The starting design was a 66-residue minibinder that rested its second and third helices, and the loop between them, against a largely helical patch of orotidine 5'-phosphate decarboxylase from Hyphomicrobiales.

Target sequence: MPEFDVWNPSPRERLIVPLDVASVDEACRAVDDLGDAVSFYKLGFQLLYASGFDLINTLKLAGKQVFIDLKLLDIDNTVKCGVESLARLGGTFLTIHAYPHAMRAAVEGRGANDLKLLGVTVMTNFDDEMLKEAGYRERANALVIKRSVQAKAAGMDGVICSAAEASAIRALVGRDLLLVTPGIRPADQSADDQRRIMTPGMAIENGSDYLVVGRPVLNAENRRAAADAIVREIETALDKRGGK

Starting design: SRILTKKEVTRIFERALKKFSGTLREITQIAFEYWKASGRILTERFLRIILKFILGEKFDSLDFSV

Co-folded model of the target and the binder:
């Protein structure tokens, strides 16, 4: 099998499935059921706090890529030391809240390891009112641009962004940052009341590199077929985008 | 979409910086400095995407002629 190149992934390697489940046993069953259809998993707070850190090595030994979604934010030395420890776990992606001090500390802690660092610029469910309430003077879109530029300057490898944000970030930064986009749903599975759908194809066309797709895969009657359909949609969209 | 010259891109950014203030101006300046340092070629479409995203509804008042 060709070696994984994080900057030039295959269509299948662009699909990330979040293991948002309450136990390692349930996560392992999903991974077994999906087999070779999914090569890249995300571990978030729910599973990590349910002994999910132990699963990272198991996934790596099974040839899977792992996105550790911790959204680290702490004082400089704590972030640095935490990233040093996390880099030894063999994960592929790690999220850091895109505060300049934390991003610089994370890059320092990552050092020469292969771990790619992703900045959370503005959480995708935040709007302008939530930001104002939290004390920010910037609107969400403006802050996303500011934090993306700061992420690149700090030496981060990419950012988390919505598909709506991806086109603007990509237009500004070109290929300087990886764009990882959550909240993606295939059109057929979003017929239930979601009037504005961001599909895998739309996200890729907008410039996303990696897509996080959860329930449309994990809750599908045939999980492998659902994953394969998303991969085919990614491939079609990449061809329209010029392959990259 | 038409490729813009560096002078054309600069002119449009400078119009935005003159017209807007506060955080809109600050973020526009950050994007402008990033583009200058990167040396990237921008199409009119890409520049409109960037500035519409930053400025939101206020984009409509920006003179985009070159």
């Amino acid at each position: 099998m060709p070696e994984f190149d994080v900057w030039n992934p295959s269509p299948r390697e662009r699909l990330i499935v979040p293991l948002d489940v309450a136990s390692v046993d349930e996560a392992c069953r999903a991974v077994d059921d999906l087999g070779d259809a999914v090569s890249f998993y995300k571990l978030g707070f729910q599973l990590l706090y349910a002994s999910g850190f132990d699963l990272i090595n198991t996934l790596k030994l099974a040839g899977k890529q792992v996105f550790i979604d911790l959204k680290l934010l702490d004082i400089d030395n704590t972030v640095k030391c935490g990233v040093e420890s996390l880099a030894r776990l063999g994960g592929t992606f790690l999220t850091i809240h895109a505060y300049p001090h934390a991003m610089r500390a994370a890059v320092e802690g990552r050092g020469a390891n292969d771990l790619k660092l992703l900045g959370v610029t503005v959480m995708t469910n935040f709007d302008d009112e939530m930001l104002k309430e939290a004390g920010y003077r910037e609107r969400a879109n403006a802050l996303v641009i500011k934090r993306s530029v700061q992420a690149k300057a700090a030496g981060m490898d990419g950012v988390i962004c919505s598909a709506a944000e991806a086109s603007a970030i990509r237009a500004l930064v070109g290929r300087d940052l990886l764009l990882v986009t959550p909240g993606i749903r295939p059109a057929d599975q979003s017929a239930d009341d979601q009037r504005r759908i961001m599909t895998p194809g739309m996200a890729i066309e907008n410039g996303s590199d990696y897509l996080v797709v959860g329930r449309p895969v994990l809750n599908a009657e045939n999980r492998r077929a659902a994953a394969d359909a998303i991969v085919r949609e990614i491939e079609t969209a990449l061809d329209k985008r010029g392959g990259k | 979409s038409r490729i813009l010259t560096k002078k054309e891109v600069t002119r449009i950014f400078e119009r935005a910086l003159k017209k807007f203030s506060g955080t809109l101006r600050e973020i526009t300046q950050i994007a402008f400095e990033y583009w200058k340092a990167s040396g990237r070629i921008l199409t009119e479409r890409f520049l409109r995407i960037i500035l519409k995203f930053i400025l939101g509804e206020k984009f409509d008042s920006l003179d985009f002629s070159v």

All structures and binding effects described here were computed, not measured. Residues numbered up to 66 belong to the binder, and higher numbers to the target.

From helix 2, Ile27, Ile30, Ala31 and Tyr34 covered a mostly nonpolar target surface including Ile145, Val149 and Leu172, while Glu26 formed a salt bridge with Arg137. From helix 3, Phe46, Ile49, Ile50, Phe53 and Ile54 lay across Ile145, Ala168, Ala171 and their neighbours. In the loop, Arg40 hydrogen-bonded to the backbone of Ala171 and Leu172.

## Trial 1

Leucine in place of Arg40 and valine in place of Leu42 gave a large predicted loss. The variant could not be placed reliably on the target. Leu42 had only grazed Ala171, so the likelier cause was removing arginine's hydrogen bonds, which a leucine side chain cannot make.

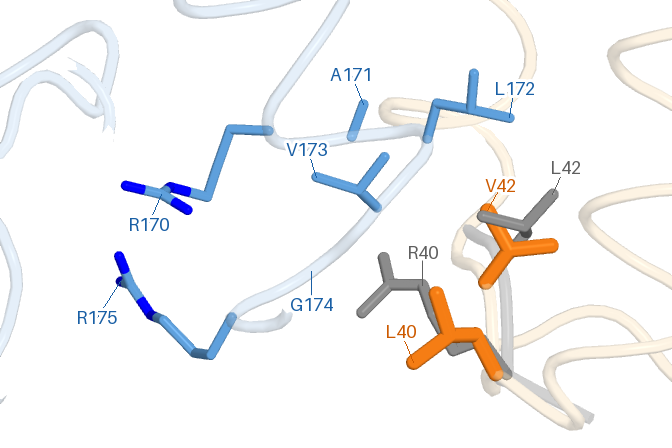
Leucine at 40 and valine at 42 near target Ala171 and Leu172, with old side chains gray, new ones orange and target residues blue. Each close-up shows one of several predicted models, with close polar atoms joined by dashes; the text follows the consensus of the predictions, so the two can differ.

## Trial 2

With proline in place of Glu26 and glutamine in place of Ile49, predicted binding was greatly reduced. The Arg137 salt bridge disappeared, glutamine only brushed Ser167, Ala168 and Ala171, and Thr23 lost contact with Glu138. Proline may also have distorted helix 2.

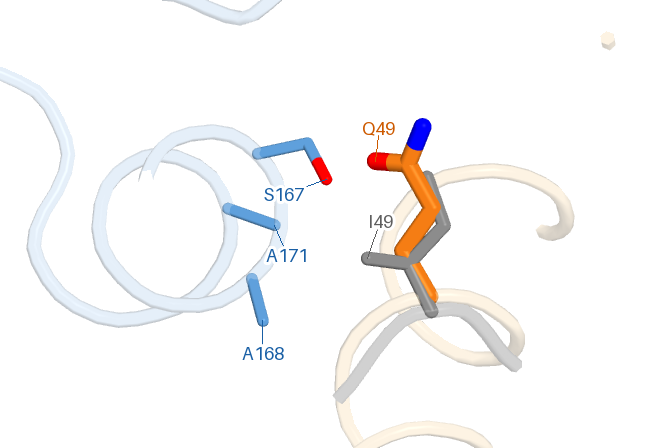
Glutamine at 49 with target Ser167, Ala168 and Ala171.

## Trial 3

Glutamine in place of Glu26, lysine in place of Arg40 and proline in place of Ile49 produced a large predicted loss. No dependable binding position emerged. Glutamine removed the charge facing Arg137, lysine lacks arginine's broad hydrogen-bonding head, and proline suits helices poorly; any could have contributed.

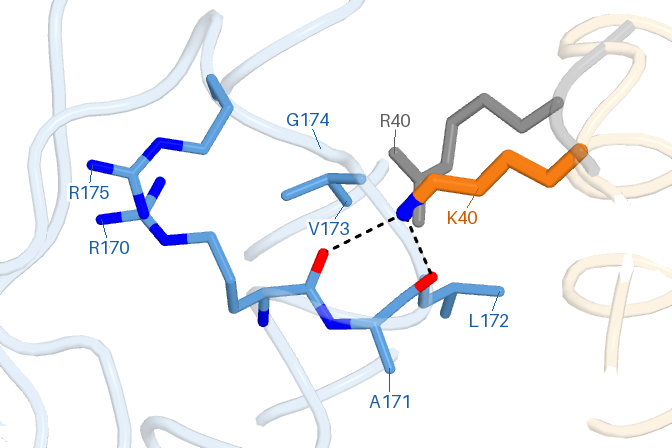
Lysine at 40 beside target Arg170 to Arg175.

## Trial 4

Tyrosine in place of Arg40 and phenylalanine in place of Leu55 sharply reduced predicted binding. The binder's placement was uncertain. Leu55 had made only marginal contact with Arg139, so suspicion again fell on losing arginine's hold on the target backbone.

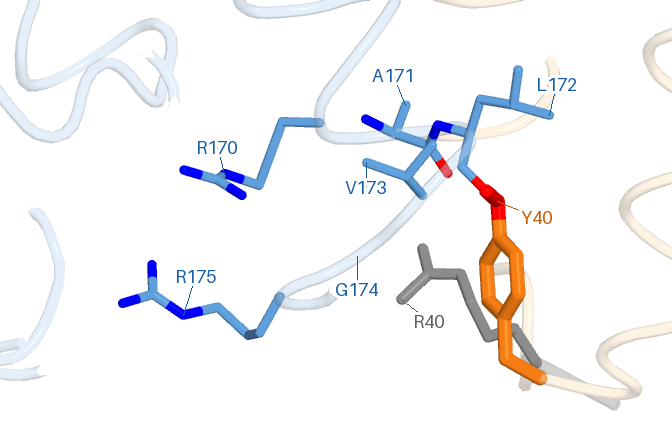
Tyrosine at 40 beside target Arg170 to Arg175.

## Trial 5

Glutamine in place of Arg40, tryptophan in place of Ile50 and glutamine in place of Leu55 led to a predicted loss. The binder shifted, and Gln40 merely skimmed Ala171. Trp50 hydrogen-bonded to the backbone of Ala168, and the Gln55 backbone to Arg139. These and other new contacts apparently did not offset losing the Arg40 bonds and helix 2's contacts with Arg137, Lys146 and, through Tyr34, Val149.

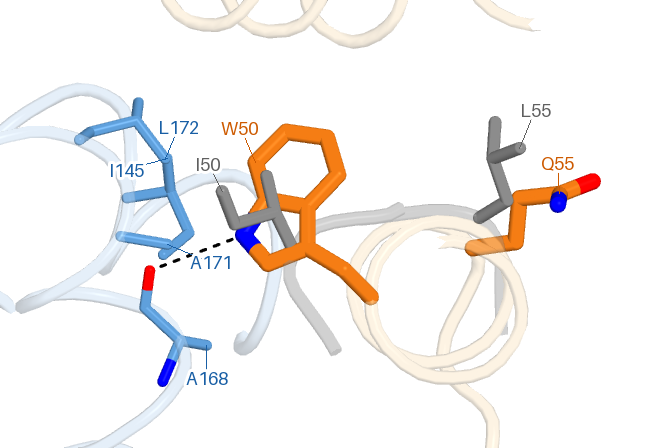
Tryptophan at 50 and glutamine at 55, with target Ile145, Ala168, Ala171 and Leu172.

## Trial 6

For lysine in place of Leu42 and valine in place of Ile49, the predicted loss was large. No reliable complex was obtained. Valine offers less surface to Ser167 and Ala168, and lysine might have unsettled the loop, but the original contacts did not explain so large an effect.

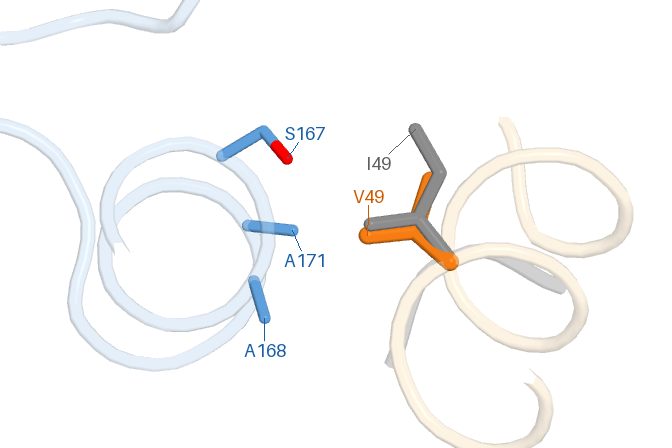
Valine at 49 with target Ser167, Ala168 and Ala171.

## Trial 7

Lysine in place of Thr23 and tryptophan in place of Ile50 greatly reduced predicted binding. The variant found no well-defined position. Lysine may have been repelled by Arg137, and tryptophan may have been too bulky for isoleucine's place against Ala171 and Leu172.

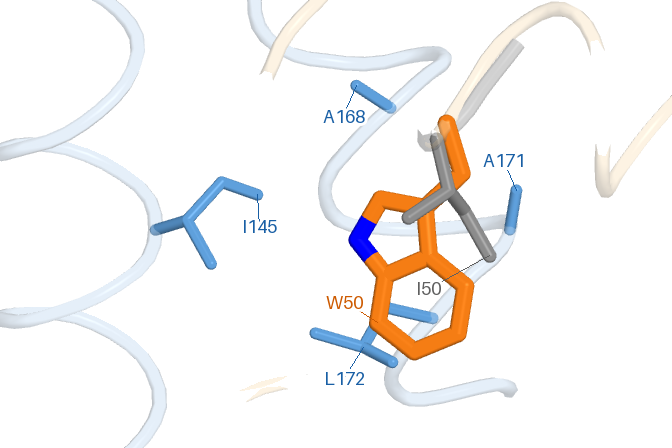
Tryptophan at 50, overlaid on the earlier design's pose, with target Ala168, Ala171 and Leu172.

## Trial 8

Aspartate in place of Leu24 and valine in place of Ile27 gave a predicted gain. Leu24 had made no consistent target contact, whereas Asp24 formed a salt bridge with Arg139. Val27 kept Ala142 and Ile145 but no longer reached Lys146. The new charge pair was a plausible cause, although neither substitution was tested alone. Both were carried forward in the best design so far.

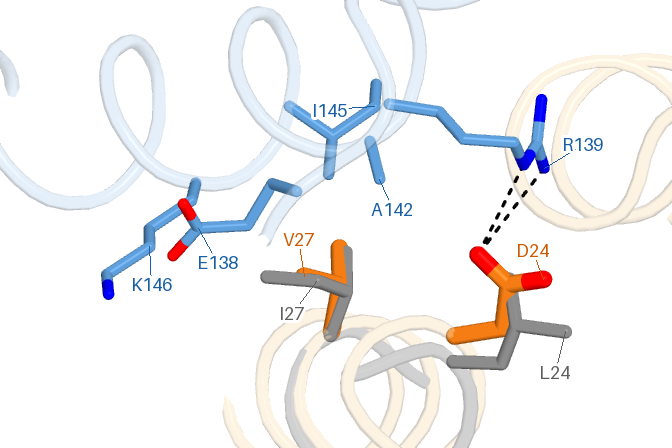
Aspartate at 24 and valine at 27, with target Arg139, Ala142, Ile145 and Lys146.

## Trial 9

With asparagine in place of Tyr34, methionine in place of Phe46 and leucine in place of Phe53, predicted binding fell steeply. Asn34 gained a hydrogen bond to the Leu172 backbone but lost Lys152, Val173 and Asp176. Leu53 no longer reached Val144, and Arg40 traded its bond to Ala171 for one to Val173. Met46 still touched Ala171, so reduced coverage at 34 and 53 seemed the likelier cause.

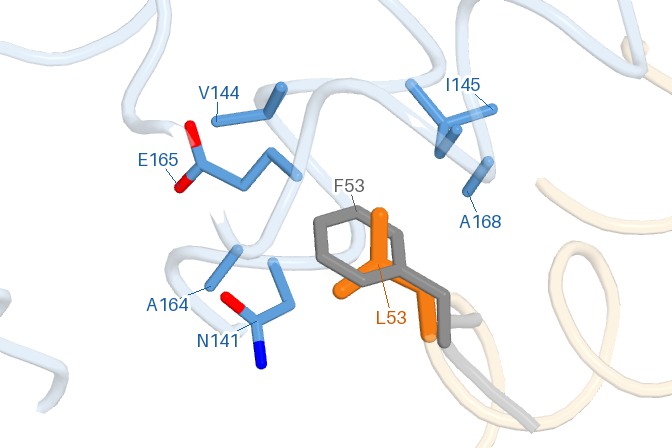
Leucine at 53 with target Asn141, Val144, Ile145 and Ala168.

## Trial 10

Arginine in place of Glu26 and glutamate in place of Ala31 brought a large predicted loss. The binder could not be positioned with confidence. The first put a positive charge where Arg137 had paired with a negative one, and the second probably forced a carboxylate against nonpolar Leu172.

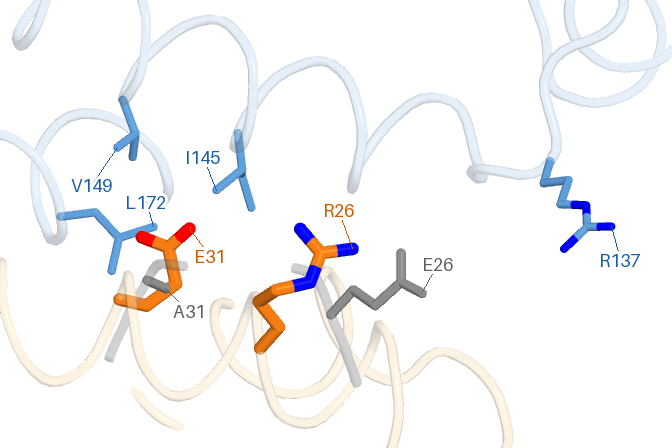
Arginine at 26 and glutamate at 31, with target Arg137, Val149 and Leu172.

## Trial 11

Phenylalanine in place of Tyr34, tyrosine in place of Arg40 and isoleucine in place of Leu42 left predicted binding much reduced. Phe34 preserved the ring's contacts, losing only the hydrogen bond to Asp176. Neither Tyr40 nor Ile42 engaged the target consistently, which pointed more to the loop.

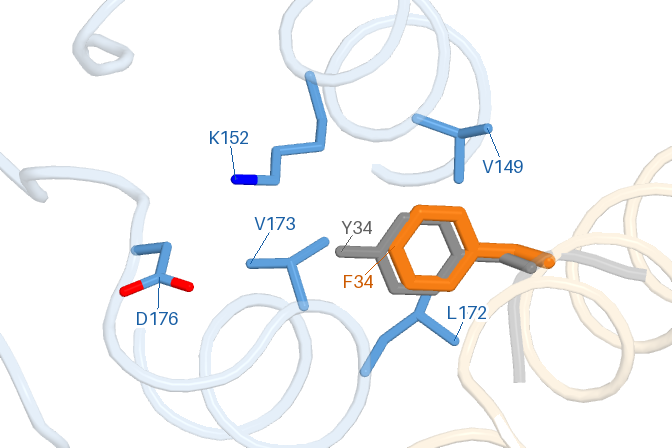
Phenylalanine at 34 with target Val149, Lys152, Leu172, Val173 and Asp176.

## Trial 12

Alanine in place of Thr23, glutamate in place of Phe46 and methionine in place of Phe53 improved predicted binding. Ala23 still touched Arg137 and Glu138, and Glu46 still touched Ala171. Flexible, nonpolar Met53 covered the same residues as the ring had, including Val144, while its backbone hydrogen bond moved from Asn141 to Arg139. Val27 now reached Lys146, and Tyr34 lost its bond to Asp176, suggesting that bond was dispensable. No substitution could be credited separately, and all three joined the best design so far.

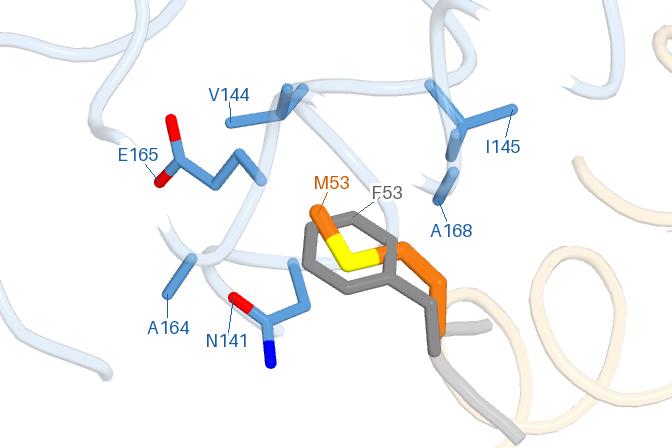
Methionine at 53 with target Asn141, Val144, Ile145, Glu165 and Ala168.

## Trial 13

Tryptophan in place of Glu46, glutamine in place of Met53 and methionine in place of Ile54 resulted in a large predicted loss. Trp46 and Met54 kept their predecessors' contacts. Gln53 hydrogen-bonded to the Asn141 backbone but lost Val144 and Arg139, and its amide was probably a poor match for this largely nonpolar site.

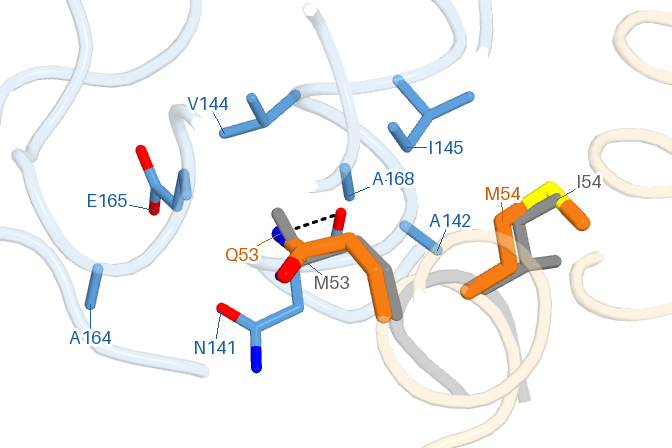
Glutamine at 53 and methionine at 54, with target Asn141, Val144 and Ile145.

## Trial 14

With glycine in place of Glu26, serine in place of Tyr34 and histidine in place of Ile54, predicted binding dropped sharply. No trustworthy placement was found. Glu26 had already ceased to contact the target consistently, but glycine could have loosened its helix. Serine removed the ring covering Val149 and Leu172, and histidine brought polarity to Ile145.

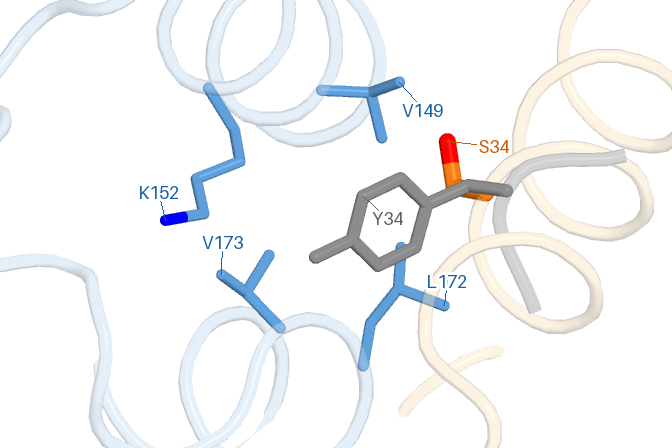
Serine at 34, overlaid on the earlier design's pose, with target Val149, Lys152, Leu172 and Val173.

## Trial 15

Glutamate in place of Ala23, threonine in place of Val27 and threonine in place of Ile30 gave a large predicted loss. Glu23 formed a salt bridge with Arg137 but sat close to the like-charged Glu138. Both threonines lost contact with Lys146, and their hydroxyls probably suited the nonpolar surface around Ile145 and Val149 poorly.

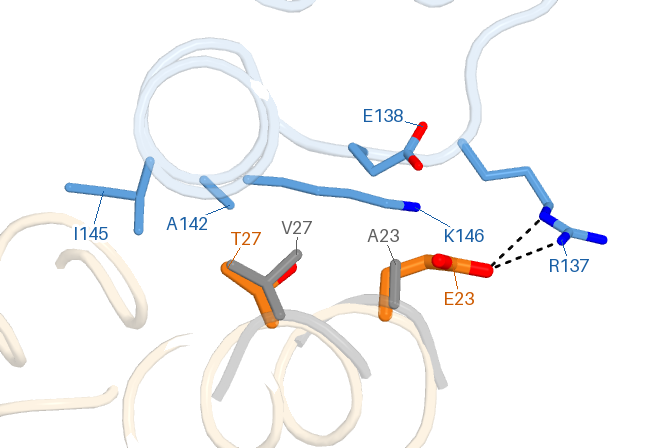
Glutamate at 23 and threonine at 27, with target Arg137, Glu138, Ile145 and Lys146.

## Trial 16

Glutamate in place of Met53, glutamine in place of Ile54 and alanine in place of Leu55 greatly reduced predicted binding. Glu53 hydrogen-bonded to Asn141 but gave up Arg139, Val144, Ile145 and Glu165. Gln54 still touched Ile145, and position 55 remained peripheral. The loss of nonpolar cover over Ile145 was a likely factor.

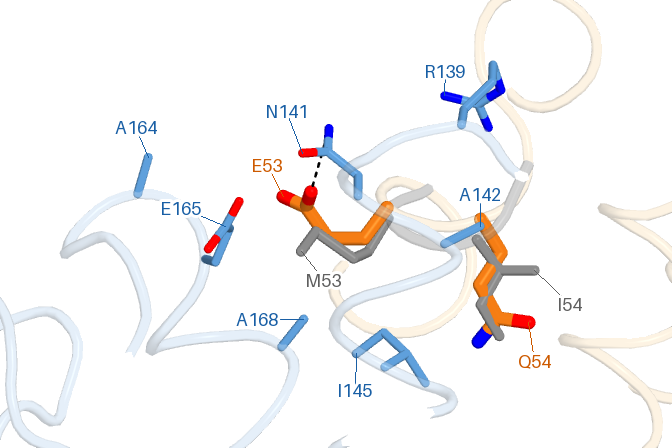
Glutamate at 53 and glutamine at 54, with target Arg139, Asn141, Ile145 and Ala168.

## Trial 17

Lysine in place of Glu8, threonine in place of Val27 and glutamate in place of Met53 produced a large predicted loss. Position 8, in helix 1, made no lasting target contact with either residue. Thr27 lost Lys146, while Glu53 lost Val144 and brought its negative charge near Glu165, which probably repelled it.

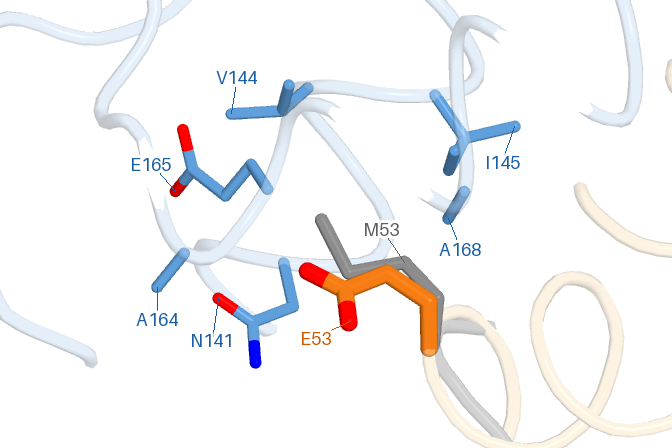
Glutamate at 53 with target Val144, Ile145, Glu165 and Ala168.

## Trial 18

For leucine in place of Ala31, valine in place of Ile50 and valine in place of Met53, predicted binding was far lower. Leu31 added contacts with Ile145 and Val149, but Val27 and Ile54 lost Ile145 and Ile30 lost Val149, as though the larger side chain displaced them. Val50 touched Ala168 instead of Ala171 and Leu172, and Val53 fell short of Val144 and Glu165.

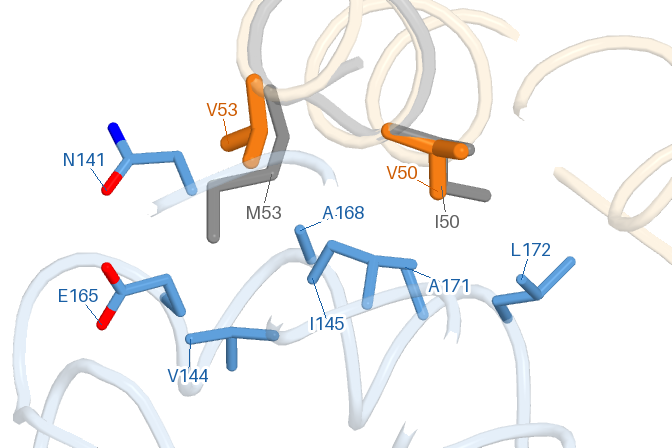
Valines at 50 and 53, with target Val144, Ile145, Ala168, Ala171 and Leu172.

## The final design

The best design overall came from trial 12 and carried Ala23, Asp24, Val27, Glu46 and Met53. Its interface was modelled with confidence, and its predicted gain over the starting design was large.

Final design: SRILTKKEVTRIFERALKKFSGADREVTQIAFEYWKASGRILTERELRIILKMILGEKFDSLDFSV

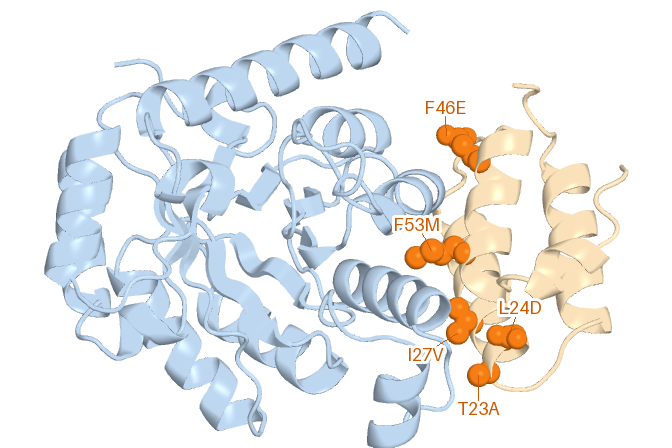
The whole final complex, with the target pale blue, the binder pale orange and side chains that differ from the start as orange spheres.

Because substitutions always came in groups, the preferences at single positions are inferences. The predictions favored nonpolar cover over target Ile145, Val149, Ala168 and Leu172: aliphatic residues at binder positions 27, 30, 49, 50 and 54, a small one at 31, a ring at 34, and a side chain at 53, such as methionine, long enough to reach Val144. At the edges they favored arginine at 40 to bind the backbone of Ala171 and Leu172, aspartate at 24 to pair with Arg139, and a small neutral residue at 23, while 46 accepted glutamate. They disfavored replacing Arg40, putting polar groups on the central surface, adding bulk at 31 or 50, shortening 49 or 50, placing acids beside Glu138 or Glu165, and introducing proline or glycine into the binding helices.